# Substitutions in a minibinder against a bacterial tRNA methyltransferase domain protein

The target is a bacterial tRNA (guanine-N(1)-)-methyltransferase C-terminal domain-containing protein.

Target sequence: MNSSSYLVLMHYPTVDRAGKVITSAITALDVHDFSRLARTYGLGGVFVQTNLPKQMELMERLLGHWIGGRGGEANADRKFALECMAFAPTLDDVVAEVSARHGTPPQIAMTSARDVGVIIKSFAETRESLEKSKQPFLLLFGTASGLAPEVVEKCDWVIEPIGTPTDYNHLSVRSAASISVDRLFG

Starting binder sequence: HFSKLSKKEFREILDLLESYFYKQFGPGSFADFLAFLKEEEEDEEDIEEFLQDLAEFVKEKENQ

Computed backbone of the complex, before any changes:
């Protein structure tokens, strides 16, 4: 069900190209685009996760400008999109919030550009599972070079990589999210 | 009402914000943020008012 499904844009723990655990930086562009994507498909909302409180505070200030006051009056469509998002310090906080909203814990899946060696479902299998389930759903997206292995252990499955007709496979997180959401909820 | 700033005062705000963004998000981050903000805002005065408000927020955080 689309309205009980959530996008989770994760910034920690992520990995760099060398596999080192890092925190990636939030961008206003990602926040903005994920919120519009979720509204377009009627999803329950978006969580933006970071362990960096100063980045969270700056982004909250920006959102306050666009949701409230003159910013909200100037662009009601942007305000509507941004009202479905929230920040969270950890994935566990997202799980707790969604569990409270729906009265049951969510199922959790992630996307990956790489083989991560756990239970893998196709997009079609994932969509079928969501149509049959009454649980809420979290779809995790990793920034930087992807999510660290400890996040994989929290997922119920991993969704197959988005296939490409070439050997170039470097979609931005926003593009990967758009394709994944359309395949699952479109 | 927001007060209009002199050109010198506004440049000082931009310098403060650029330094803070560099510390929090890395090189070039303020330029990218400002470009995104200008694309999404229609009115230069609204951008200036927002940046002034953001600078006050940053000053408070640096004093803590």
């Amino acid at each position: 069900m689309n309205s009980s499904s959530y996008l989770v844009l994760m910034h920690y723990p992520t990995v760099d190209r060398a596999g080192k655990v890092i925190t990636s930086a939030i961008t206003a562009l990602d926040v903005h685009d994920f919120s519009r994507l979720a509204r377009t498909y009627g999803l329950g909302g978006v969580f933006v996760q970071t362990n960096l409180p100063k980045q969270m505070e700056l982004m909250e200030r920006l959102l306050g400008h666009w949701i409230g006051g003159r910013g909200g009056e100037a662009n009601a469509d942007r305000k509507f999109a941004l009202e479905c998002m929230a920040f969270a310090p950890t994935l566990d906080d997202v799980v707790a919030e969604v569990s409270a909203r729906h009265g049951t814990p969510p199922q959790i899946a992630m996307t990956s550009a790489r083989d991560v060696g756990v239970i893998i479902k196709s997009f079609a299998e994932t969509r079928e599972s969501l149509e049959k389930s009454k649980q809420p759903f979290l779809l995790l997206f990793g920034t930087a070079s992807g999510l660290a292995p400890e996040v994989v252990e929290k997922c119920d499955w991993v969704i197959e990589p988005i296939g490409t007709p070439t050997d170039y496979n470097h979609l931005s997180v926003r593009s990967a999210a758009s394709i994944s959401v359309d395949r699952l909820f479109g | 009402h927001f007060s209009k700033l002199s050109k010198k005062e506004f440049r000082e705000i931009l310098d403060l914000l650029e330094s803070y963004f560099y510390k929090q998000f890395g090189p070039g981050s303020f330029a990218d943020f400002l470009a995104f903000l200008k694309e999404e805002e229609e009115d230069e005065e609204d951008i200036e008012e927002f940046l002034q408000d953001l600078a006050e927020f940053v000053k408070e955080k640096e004093n803590q």

All structures and outcomes here are computational predictions, not laboratory measurements.

## 1. Binder positions 36 and 57

Substituting F to L at position 36 and F to H at position 57 yields predicted binding about equivalent to that of the starting sequence, which remains the parent. The positions lie in helices 2 and 3, respectively. Neither design is placed reliably on the target, so contacts cannot explain the result.

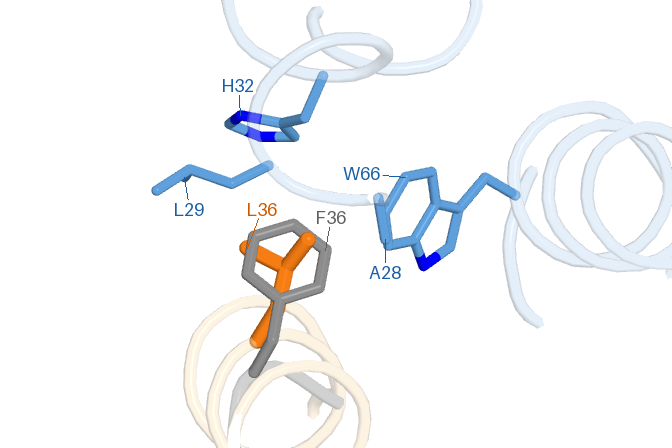
F to L at position 36, with the old side chain in gray, the new one in orange and target A28, L29, H32 and W66 in blue. Throughout, dashed lines are the polar contacts of just the one model drawn; the description keeps to bonds found in a majority of the models.

## 2. Binder positions 40 and 50

With E to N at position 40 and F to N at position 50, the predicted interaction suffers. Helix 2 loses a negative charge and helix 3 an aromatic ring, but without a dependable pose for either design the cause is unclear. The parent sequence is retained.

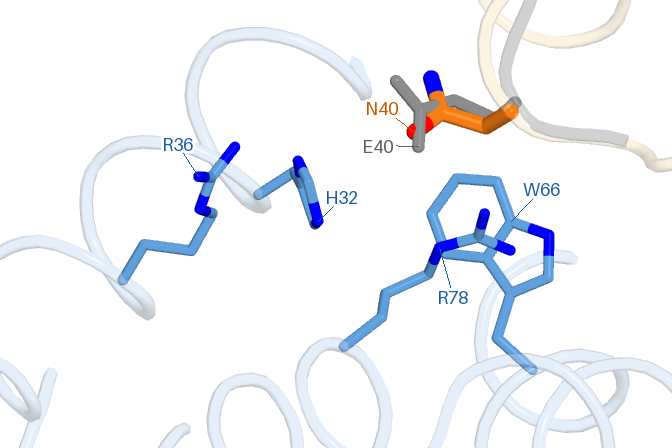
E to N at position 40, with target H32, R36, W66 and R78.

## 3. Binder position 57

The variant with F to W at position 57, set against the parent sequence, is predicted to be a much stronger binder. A well-defined pose emerges, in which binder W57 rests against target E57, L58 and R61. The larger indole ring probably spans the leucine and the aliphatic stems of its charged neighbors better than a phenyl ring can. This variant becomes the parent sequence.

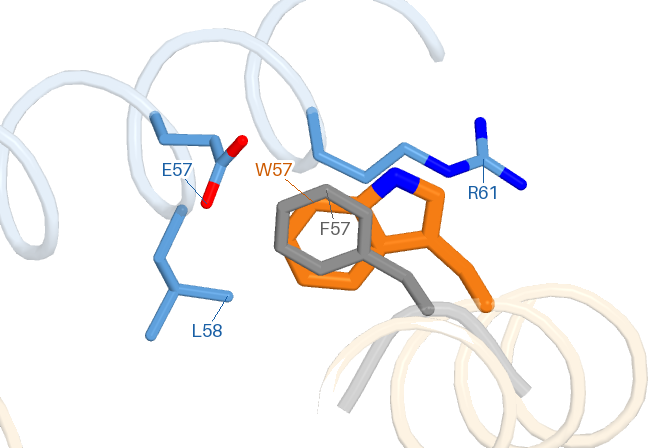
F to W at position 57, with target E57, L58 and R61.

## 4. Binder positions 33 and 57

Substituting F to V at position 33 and W to H at position 57 yields a far looser binder in the prediction. In helix 2, binder F33 touches target A28, L62 and W66, whereas valine reaches only L62. Binder H57 hydrogen-bonds to target R61 but loses L58. Both smaller side chains cover less hydrophobic surface, so either may be responsible, and neither is kept.

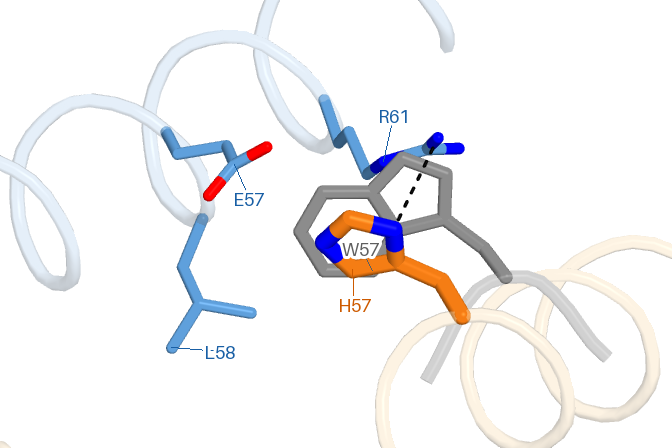
W to H at position 57, with target E57, L58 and R61.

## 5. Binder positions 36 and 50

With F to I at position 36 and F to D at position 50, the modelled interaction weakens. Binder I36 preserves the phenylalanine's contacts with target A28, L29, H32 and W66, while D50 keeps target H65 but loses L62. The salt bridge from binder D46 to target R70 also disappears. A carboxylate near a hydrophobic patch is a plausible cause, though it is not tested alone. The parent sequence stands.

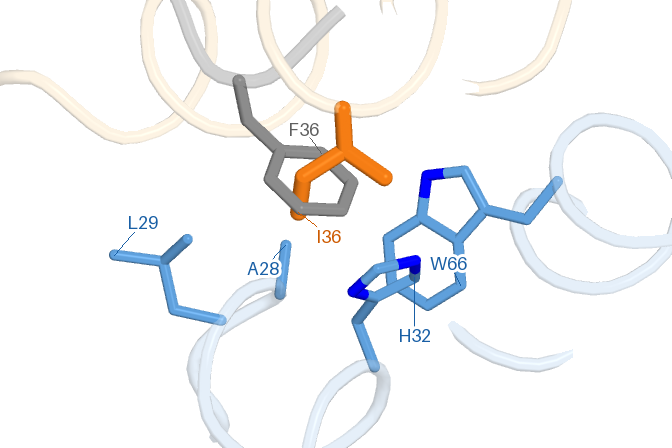
F to I at position 36, with target A28, L29, H32 and W66.

## 6. Binder positions 16 and 21

The variant with L to I at position 16 and F to Y at position 21 is predicted to bind more strongly than the parent sequence. Both positions are in helix 1, and position 16 has no persistent target contact before or after. Binder Y21 keeps target L58 but gives up L62, and binder Q24, F25 and L37 also lose packing. The contacts do not account for the gain. Both substitutions are carried forward.

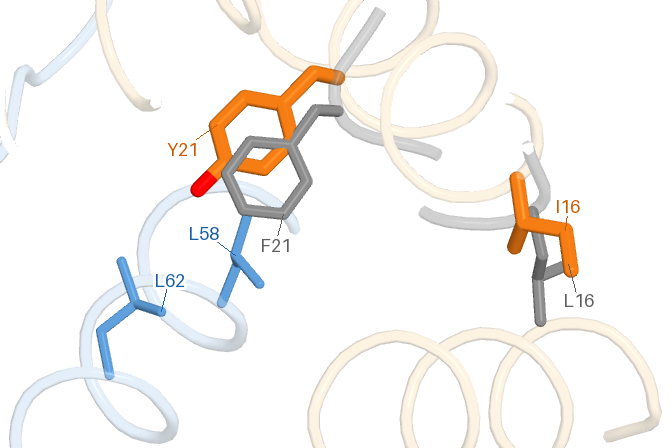
F to Y at position 21 and L to I at position 16, with target L58 and L62.

## 7. Binder positions 25 and 36

Substituting F to S at position 25 and F to L at position 36 yields much looser predicted binding. In the parent sequence, binder F25 lies against target A25, Q55 and L58, and binder F36 against target A28, L29, H32 and W66. The variant has no reliable pose, perhaps because helices 1 and 2 lose aromatic packing together. It is discarded.

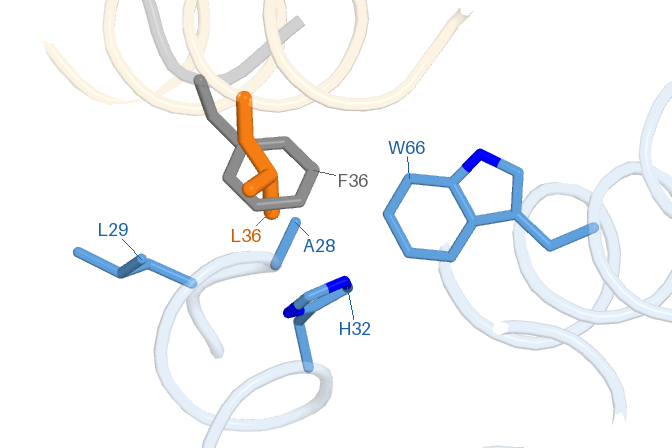
F to L at position 36, with target A28, L29, H32 and W66.

## 8. Binder position 36

With F to L at position 36 alone, the predicted interaction suffers greatly. Binder L36 still meets target A28, H32 and W66 but no longer L29. Nearby, binder E40 gains a hydrogen bond to target H32 but loses its salt bridge to R78, while binder F33 loses target A28 and binder E41 its hydrogen bond to target W66.

Shape therefore seems to matter beyond hydrophobicity: isoleucine retains target L29 in variant 5, which has a milder penalty, albeit against an earlier parent. This substitution could also explain much of the loss in variant 7. It is not kept.

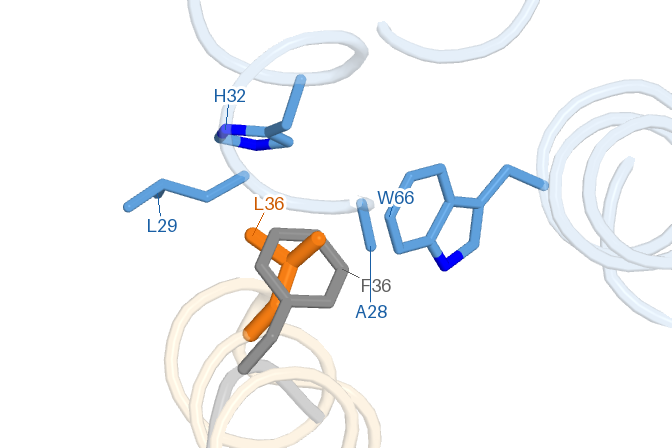
F to L at position 36, with target A28, L29, H32 and W66.

## 9. Binder positions 36 and 41

The variant with F to L at position 36 and E to W at position 41 is a far weaker predicted binder than the parent sequence, which is retained. Binder E41, in a loop, hydrogen-bonds to target W66 and pairs with R78, and tryptophan cannot supply that charge. The variant cannot be positioned with confidence. Because leucine at position 36 is already damaging, the tryptophan's own effect is unknown.

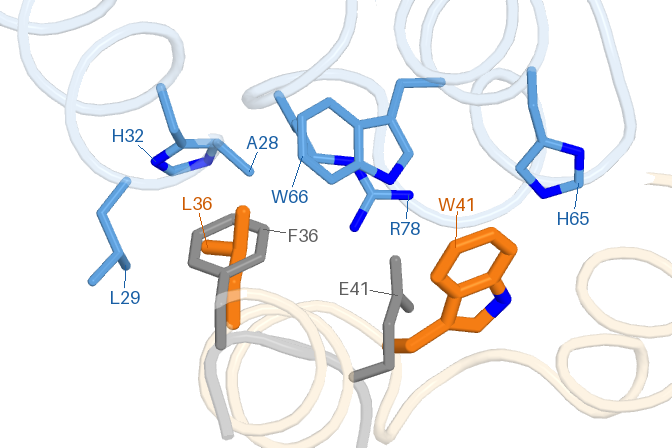
F to L at position 36 and E to W at position 41, with target A28, L29, H32, H65, W66 and R78.

## 10. Binder positions 40 and 57

Substituting E to A at position 40 and W to F at position 57 yields much looser computed binding. Binder E40 forms salt bridges with target R36 and R78, whereas alanine makes only a backbone hydrogen bond to R78. Binder F57, like histidine earlier, keeps target E57 and R61 but misses L58. Both losses probably contribute, and the parent sequence is unchanged.

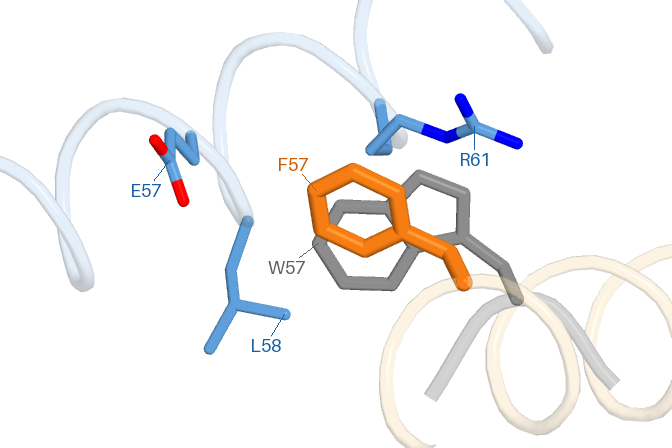
W to F at position 57, with target E57, L58 and R61.

## 11. Binder positions 37 and 40

With L to Q at position 37 and E to G at position 40, the modelled interaction deteriorates sharply. In helix 2, binder Q37 hydrogen-bonds to target W66, which leucine only grazes. However, glycine forfeits the salt bridges to target R36 and R78, and binder E41 loses its bonds to target W66 and R78. The new hydrogen bond apparently cannot offset the lost charge network, and glycine may also destabilize the helix. Neither substitution is kept.

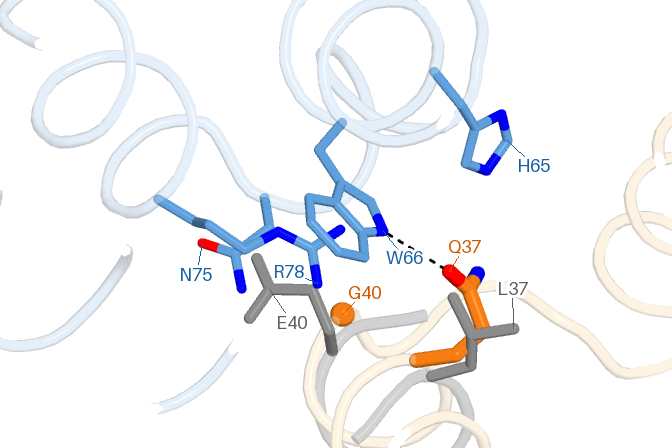
E to G at position 40 and L to Q at position 37, with the old binder laid onto the new pose beside target H65, W66, N75 and R78.

## 12. Binder positions 20 and 54

The variant with Y to D at position 20 and L to R at position 54 is expected to bind far more weakly than the parent sequence. Binder Y20, in helix 1, only brushes target K54, E57 and L58, while binder L54, in helix 3, sits against target L62. The variant has no dependable pose and is dropped. Placing arginine against a leucine may be costly, although a role for the aspartate cannot be excluded.

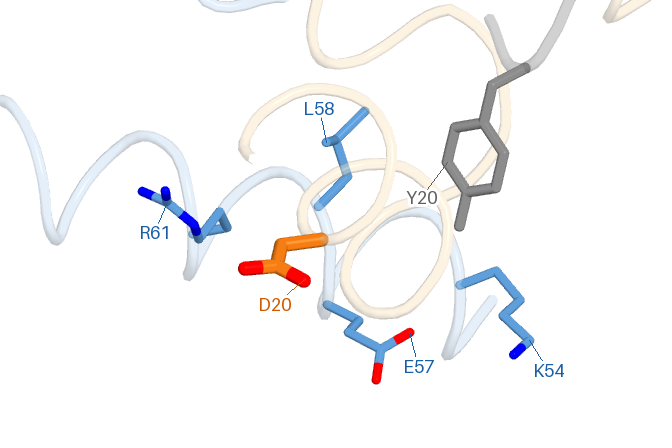
Y to D at position 20, with the variant laid onto the parent's pose beside target K54, E57, L58 and R61.

## 13. Binder positions 40 and 53

Substituting E to K at position 40 and D to Y at position 53 yields a far looser predicted binder, with no settled placement. Lysine puts a positive charge where glutamate pairs with target R36 and R78, and tyrosine removes the helix 3 carboxylate that pairs with target R61. Poorer charge complementarity is the likely cause. The parent sequence is retained.

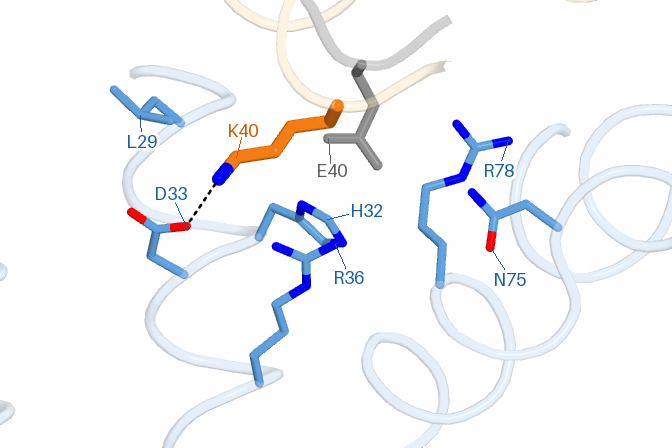
E to K at position 40, with target L29, H32, D33, R36, N75 and R78.

## 14. Binder positions 37 and 46

With L to M at position 37 and D to T at position 46, the predicted interaction suffers. Binder M37 engages target W66 more fully than leucine does. In helix 3, however, T46 trades the aspartate's salt bridge with target R70 for glancing contact with H65 and R70. The lost ion pair may outweigh the added packing, and the variant is set aside.

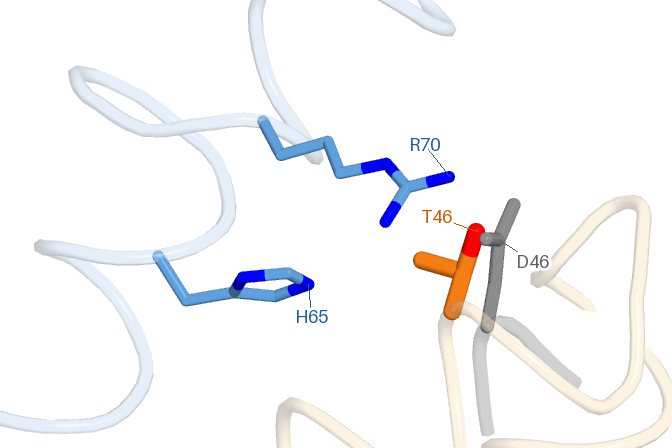
D to T at position 46, with target H65 and R70.

## 15. Binder positions 24 and 25

The variant with Q to V at position 24 and F to L at position 25, set against the parent sequence, is a stronger predicted binder. In helix 1, V24 keeps the contact with target K54 and the backbone hydrogen bond to Q55, and adds packing against Q55. Binder L25 retains target Q55 and L58 and exchanges A25 for M59. Aliphatic side chains may fit this target helix more closely, though neither substitution is isolated. Both are carried forward.

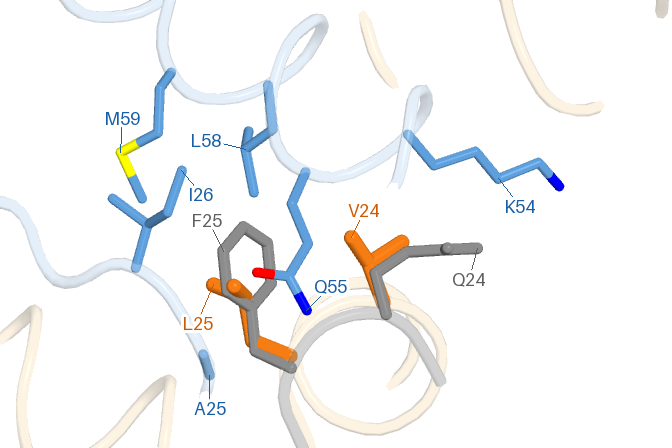
F to L at position 25 and Q to V at position 24, with target A25, I26, K54, Q55, L58 and M59.

## 16. Binder positions 33 and 54

Substituting F to N at position 33 and L to D at position 54 yields much looser modelled binding. Binder F33 and L54 both contact target L62, and F33 also reaches target A28. The variant lacks a reliable pose, probably because polar side chains match this nonpolar surface poorly. The parent sequence is retained.

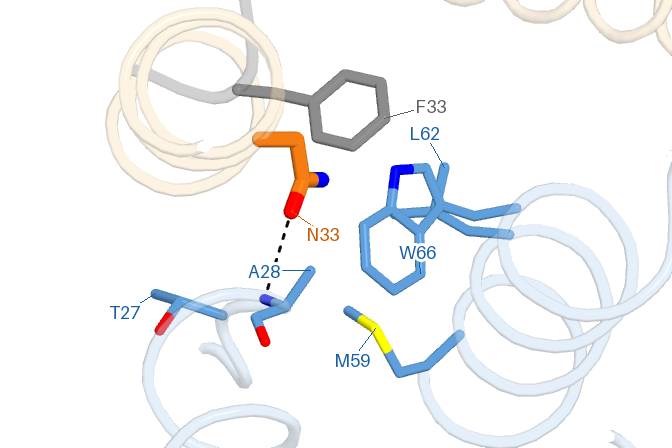
F to N at position 33, with target T27, A28, M59, L62 and W66.

## Final design and predicted preferences

The best design is variant 15, which differs from the start by I16, Y21, V24, L25 and W57. It has a confidently modelled interface and is predicted to bind far better than the starting sequence.

Final binder sequence: HFSKLSKKEFREILDILESYYYKVLGPGSFADFLAFLKEEEEDEEDIEEFLQDLAEWVKEKENQ

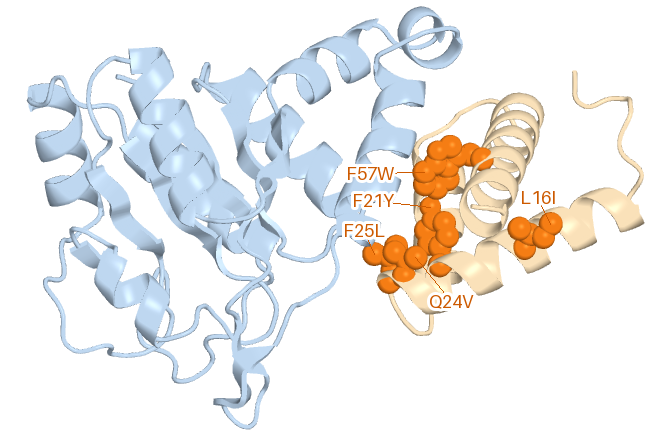
The final complex, with the target in pale blue, the binder in pale orange and side chains that differ from the start as orange spheres.

The predictions favor hydrophobic coverage of target A28, L29, L58, L62 and W66. Single substitutions give the clearest support to tryptophan at binder position 57, reaching target L58, and phenylalanine at position 36, reaching target L29. Paired substitutions suggest large nonpolar residues at binder positions 33, 50 and 54, around target L62, and aliphatic residues at 24 and 25. Binder Y21, favored together with I16, also covers target L58.

Around this core, the predictions favor acidic residues facing the target's arginines. Binder E40 pairs with target R36 and R78, binder E41 with target R78, and binder E49 with target R70, which binder D46 engages in earlier parents. Binder K61 adds a salt bridge to target E57. The predictions disfavor leucine at binder position 36, smaller rings at 57, polar or charged residues at 33, 50 and 54, and variants that remove or reverse the charge at 40.